User: What surface of the target does this nanobody cover, and what are the starting sequences?

Reply: It covers a patch of helices, strands and loops, mixing acidic and hydrophobic side chains, on a DUF4375 domain-containing protein from Geobacteraceae. All structures and binding effects here are predicted, and none is measured.

Target: MGVMRDVDIIWEELLDAFENRDPELVYLLDRLSGEIYLVPADYDDEGFWQEVAENSDQYLSIPGFDYEQERLLLYQFIQEIDNPHLRDMLTRAYAGKLPYGKVEEILSFYPDEMDHLEALRESHLSERIKRWLEEHDIFESDIL

Starting nanobody: EVQLVESGGGLVQAGGSLRLSCVASGIIFNLVLMAWYRQPPGNERDWVATIVPGYTLYADSVKGRFTVSRDNAKNTLYLQMNSLEPEDTATYYCWDNTNGIWGQGTLVTVSS

Numbering is sequential along each chain, with no antibody scheme. Mutations are always in the binder, and each mutant is built on and compared with the current lead.

User: What does p.Asn30Gly + p.Tyr55Asp do?

Reply: It is predicted to be deleterious. Asn30 in CDR1 has no stable contact, but Tyr55 in CDR2 rests against target Glu46 and Trp49. Aspartate may lose that packing and repel the glutamate, though the mutant has no reliable pose and neither mutation is isolated.

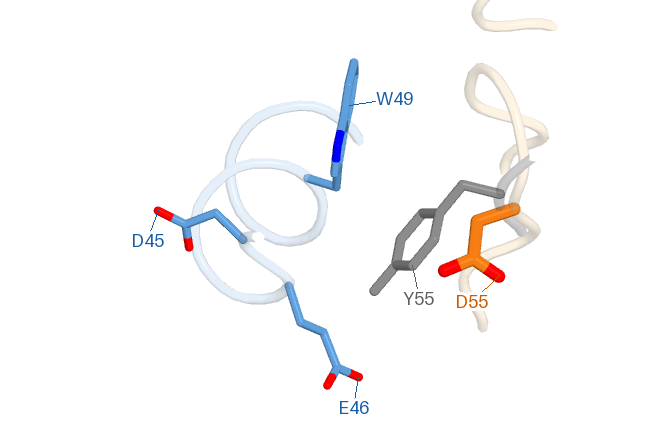
p.Tyr55Asp near target Asp45, Glu46 and Trp49, with the old side chain gray, the new one orange and target residues blue. Throughout, dashed lines are the polar contacts of just the one model drawn; only those that persist from model to model count as bonds in the text.

User: And p.Val52Met?

Reply: This is expected to hurt. Val52 in CDR2 sits against target Trp49, and with methionine no convincing pose emerges. A long, flexible chain may fit less well here than a compact, branched one.

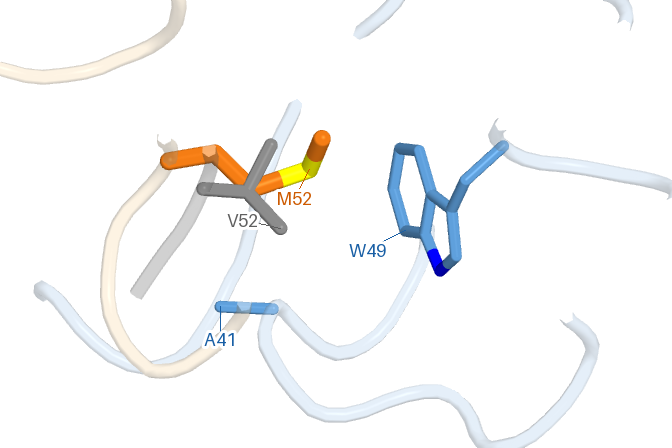
p.Val52Met beside target Ala41 and Trp49.

User: How about p.Asn30Gly + p.Asn97Leu?

Reply: The prediction is deleterious, and the pose is uncertain. Asn97 in CDR3 hydrogen-bonds to the backbone of target Tyr59 and Ser61 and touches Leu60. A leucine side chain cannot form those bonds, although the glycine could also contribute.

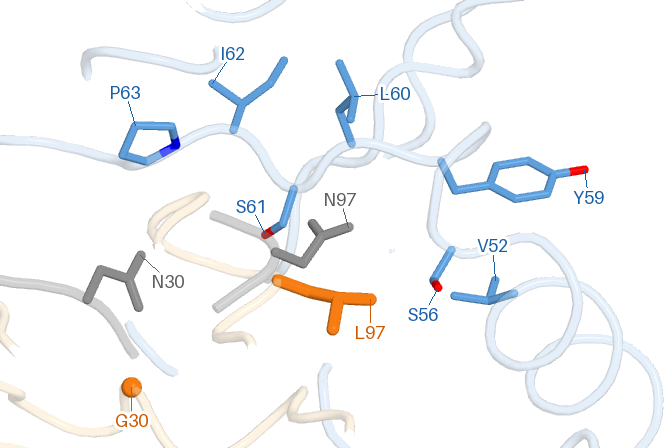
p.Asn30Gly + p.Asn97Leu, with target residues including Tyr59, Leu60 and Ser61.

User: What about p.Asn30Arg + p.Leu57Tyr?

Reply: It is predicted to be strongly beneficial and becomes the current lead. In CDR2, Leu57 lies against target Glu46 and Trp49, whereas Tyr57 spans Trp49, Gln50 and Ala53 and hydrogen-bonds to the Gln50 backbone. Arg30 only grazes target Pro23 and Ala41, while binder Phe29 gains contact with target Pro63. Tyrosine's ring and hydroxyl offer a plausible explanation, but the mutations arrive together.

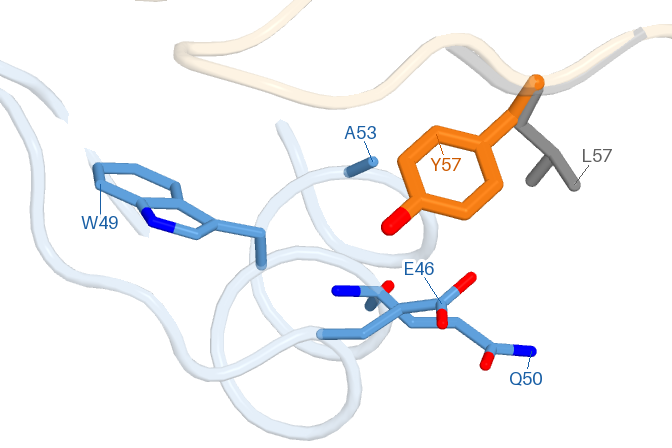
p.Leu57Tyr near target Trp49, Gln50 and Ala53, with the old binder laid onto the new pose.

User: What happens with p.Phe29Trp?

Reply: It is expected to hurt. Phe29 in CDR1 contacts target Pro23 and Pro63. Tryptophan keeps Pro23 and reaches Arg21, Gly64 and Tyr67, but leaves Pro63, which may matter more than the added surface.

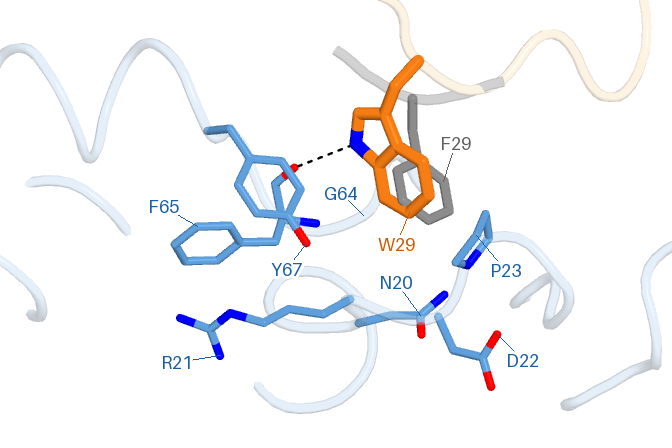
p.Phe29Trp near target Arg21, Pro23, Gly64 and Tyr67.

User: And p.Tyr55Asn?

Reply: This is predicted to be strongly deleterious. In the current lead, Tyr55 lies along target Asp45, Glu46 and Trp49, hydrogen-bonding to Asp44 and the Glu46 backbone. Asparagine leaves no dependable pose, suggesting that a small polar group cannot replace the ring and its reach.

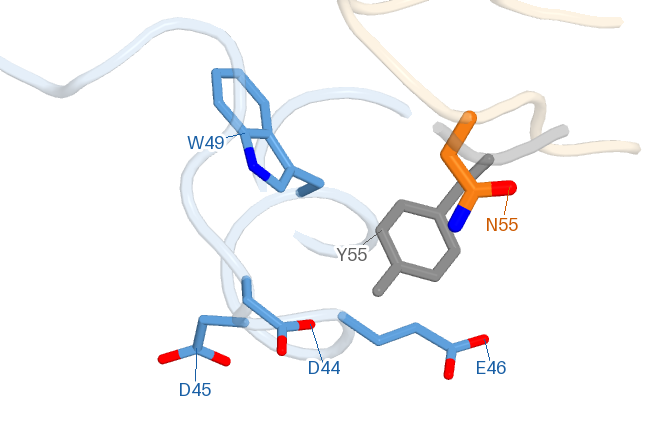
p.Tyr55Asn beside target Asp44, Asp45, Glu46 and Trp49.

User: How does p.Phe29Met + p.Arg30Tyr fare?

Reply: It is expected to hurt badly. Phe29's ring against target Pro23 and Pro63 is replaced, as is the lightly touching Arg30, and the binder cannot be placed with confidence. Losing the ring or losing a positive charge near an acidic target could be responsible.

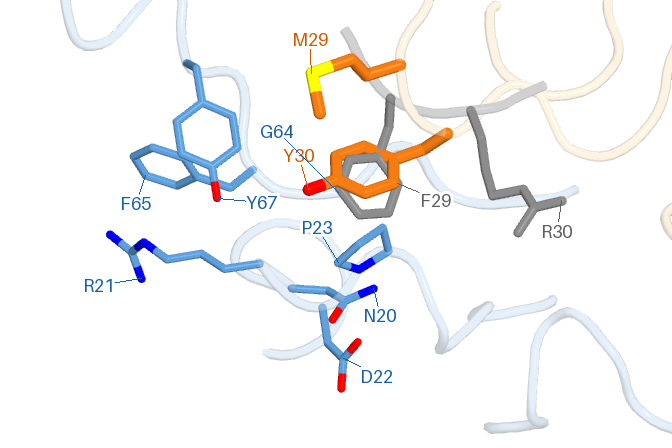
p.Phe29Met + p.Arg30Tyr, with target residues including Arg21, Pro23 and Tyr67.

User: What about p.Leu31Ile + p.Pro53Thr?

Reply: The pair is predicted to be beneficial and is carried forward. Position 31 in CDR1 has no lasting contact either way. In CDR2, Pro53 rests on target Trp49, while Thr53 just brushes Pro23, Val26 and Ala41. Binder Arg30 and Val32 gain target Pro63, and framework Tyr37 bonds to the target's Glu54 backbone. The mutated residues' own contacts explain little, so the loops may be settling differently.

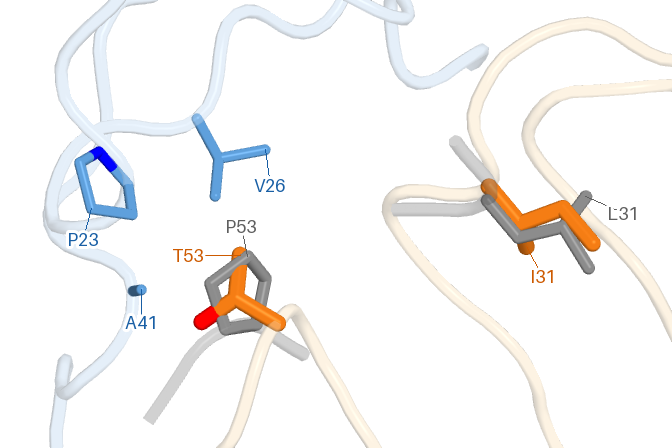
p.Leu31Ile + p.Pro53Thr near target Pro23, Val26 and Ala41, with the old binder laid onto the new pose.

User: And p.Phe29Glu + p.Tyr55Asp?

Reply: A deleterious effect is predicted. In the current lead, Phe29 nestles against target Pro63, Arg131 and Trp132, while Tyr55 covers Glu24, Ala41 and Asp42 and hydrogen-bonds to Glu24. The pose shifts, Glu29 ends up near the like charge of target Asp66, and Asp55 holds no stable contact. Lost packing and repulsion probably both contribute.

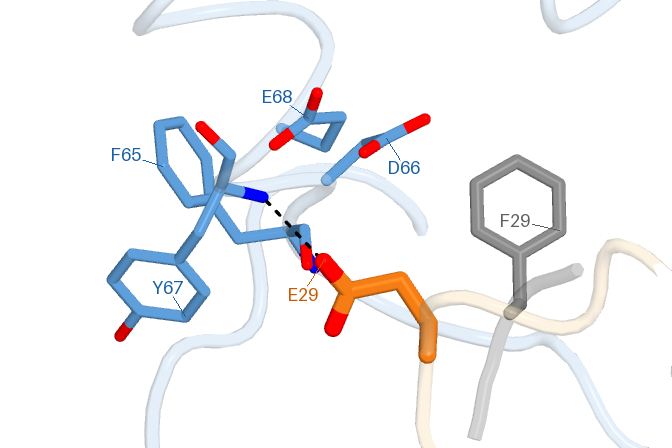
p.Phe29Glu near target Asp66, with the old binder laid onto the new pose.

User: What does p.Thr53Pro + p.Tyr57Leu do?

Reply: Restoring these starting residues is expected to hurt substantially. Tyr57 hydrogen-bonds to target Trp49 and the backbone of Ala41 and Tyr43, while Leu57 merely leans on Gln50 and Ala53. Pro53 presses more firmly than threonine, against target Ala41 and Trp49, but the pose moves and binder Arg30 and Val32 lose target Pro63. This fits an important role for Tyr57 without isolating it.

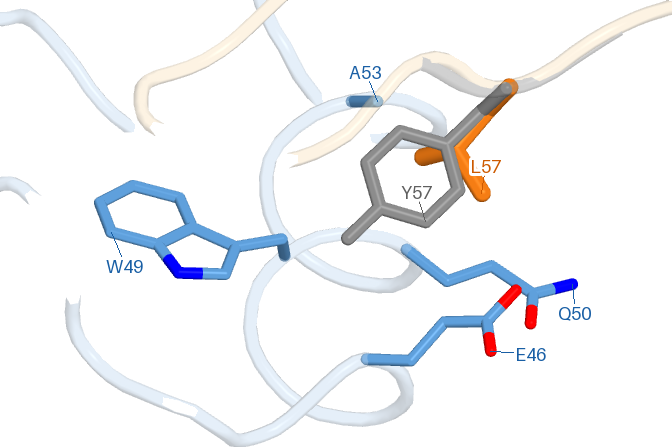
p.Tyr57Leu near target Trp49, Gln50 and Ala53, with the old binder laid onto the new pose.

User: How about p.Val52Ile?

Reply: It is expected to help and becomes the current lead. Both side chains touch target Ala41 and Trp49, and binder Arg30 and Tyr37 actually lose some contacts, so the contacts alone do not explain it. Isoleucine may fill the space better while keeping the branching near the backbone that methionine lacks.

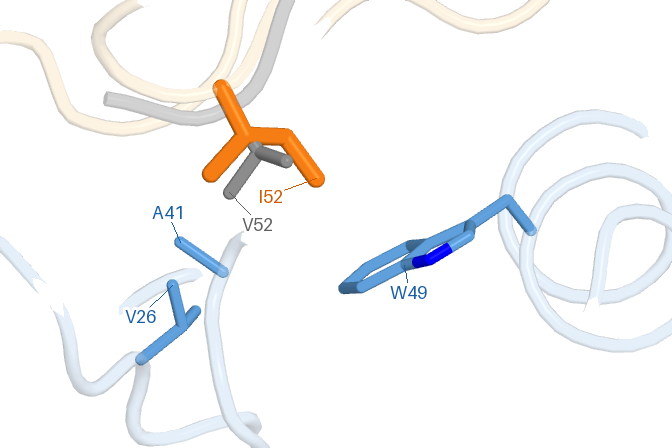
p.Val52Ile beside target Val26, Ala41 and Trp49.

User: And p.Tyr55Ser?

Reply: It is predicted to be highly deleterious. Serine keeps none of tyrosine's contacts with target Glu24, Ala41 and Asp42. The pose shifts, and binder Phe29 loses target Arg131 and Trp132. A hydroxyl without the ring appears insufficient.

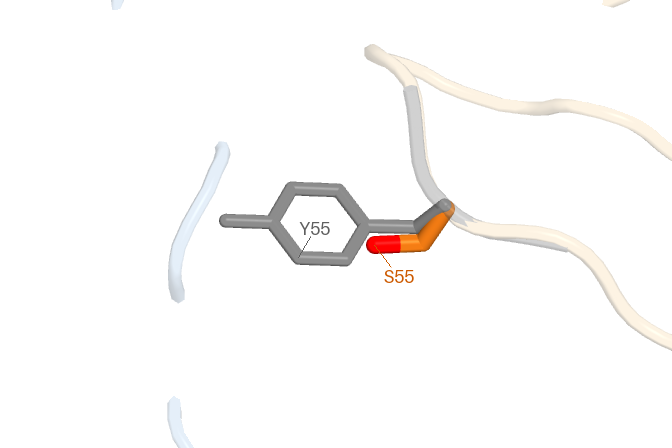
p.Tyr55Ser, with the old binder laid onto the new pose and no target residue close enough to draw.

User: What about p.Phe29Tyr + p.Thr50Leu?

Reply: This is predicted to be neutral, so the current lead stays. Tyr29 keeps target Pro63 and Trp132 and bonds to the Trp132 backbone, but gives up Arg131. In CDR2, Leu50 firms up threonine's faint contact with target Ala53. Binder Val32 loses target Pro63, and gains and losses may cancel.

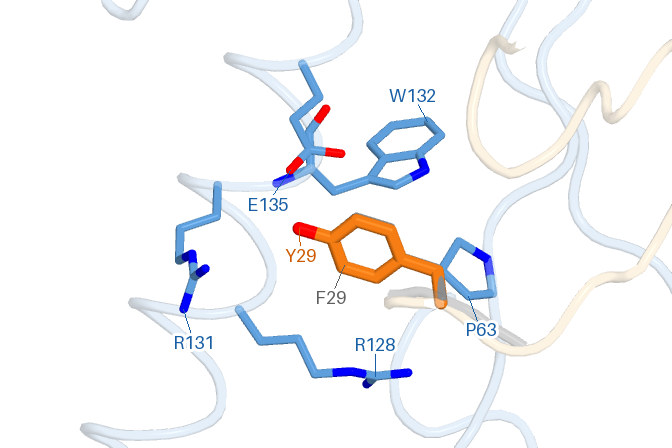
p.Phe29Tyr near target Pro63, Arg131 and Trp132.

User: And p.Phe29Tyr + p.Leu33Ala?

Reply: This combination is expected to hurt considerably. Tyr29 again touches target Pro63 and Trp132, bonding to the backbone of Arg128 and Trp132. Leu33 in CDR1 skims target Val52 and Ser61, and alanine skims only Ser61. Binder Ile52 loses target Ala41, and binder Tyr55 loses its bond to target Glu24. Since Tyr29 is tolerated alongside Leu50, alanine is the likelier cause, perhaps by leaving the loops less supported.

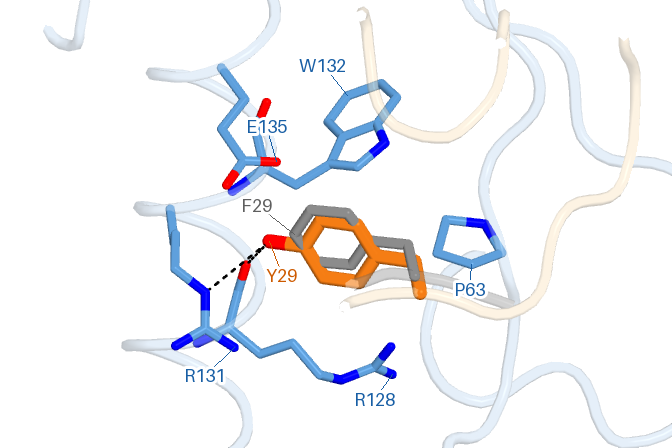
p.Phe29Tyr near target Pro63, Arg128 and Trp132.

User: How does p.Leu33Glu + p.Tyr55Val fare?

Reply: It is predicted to be strongly deleterious. Glu33 puts a charge in leucine's place and only brushes the target around Leu28, Val52 and Ser61. Val55 loses tyrosine's hold on target Glu24, Ala41 and Asp42, and binder Tyr57 loses its bonds to the target backbone. Either mutation could account for the decline.

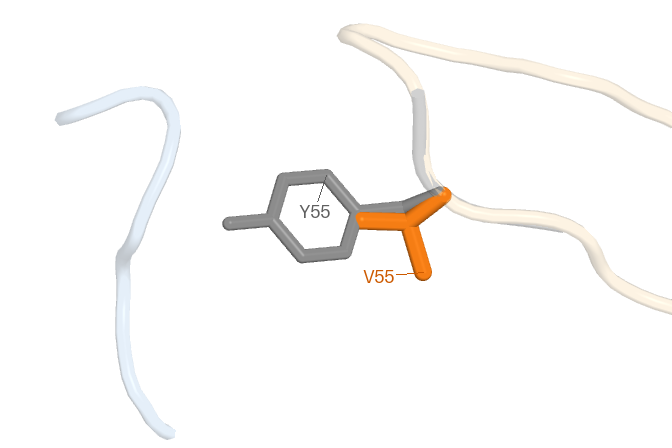
p.Tyr55Val, with the old binder laid onto the new pose and no target residue close enough to draw.

User: Which design is best overall?

Reply: The one carrying p.Asn30Arg + p.Leu31Ile + p.Val52Ile + p.Pro53Thr + p.Leu57Tyr. It is predicted to be far better than the start, with a confidently modelled interface.

Final nanobody: EVQLVESGGGLVQAGGSLRLSCVASGIIFRIVLMAWYRQPPGNERDWVATIITGYTYYADSVKGRFTVSRDNAKNTLYLQMNSLEPEDTATYYCWDNTNGIWGQGTLVTVSS

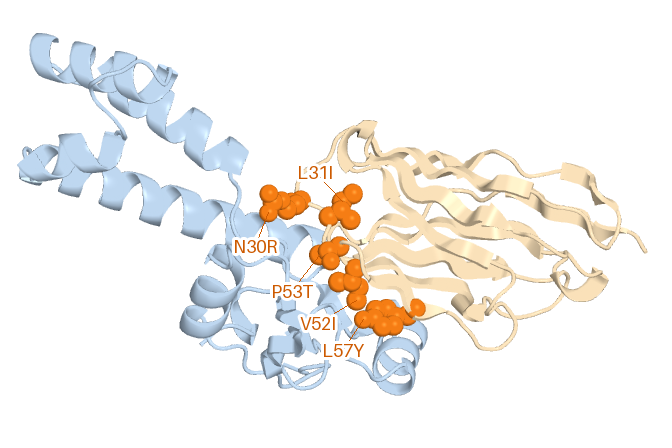
The final complex, with the target pale blue, the binder pale orange and side chains that differ from the start as orange spheres.

User: What does this target want from a binder?

Reply: The predictions favor tyrosines in CDR2, with Tyr55 against target Glu24, Ala41 and Asp42, and Tyr57 bonding to Trp49 and the nearby backbone. Position 52 suits a branched hydrophobe, preferably isoleucine, against target Ala41 and Trp49. Position 29 suits phenylalanine, or possibly tyrosine, against target Pro63 and Trp132. In CDR3, Asn97 and Thr98 supply hydrogen bonds around target Ser61, and Leu33 in CDR1 seems worth keeping despite its light contact.

The predictions disfavor small replacements at binder position 55, methionine at 52 and tryptophan at 29. Acidic residues at 29, 33 and 55 also look unpromising, though they appear only in paired mutations.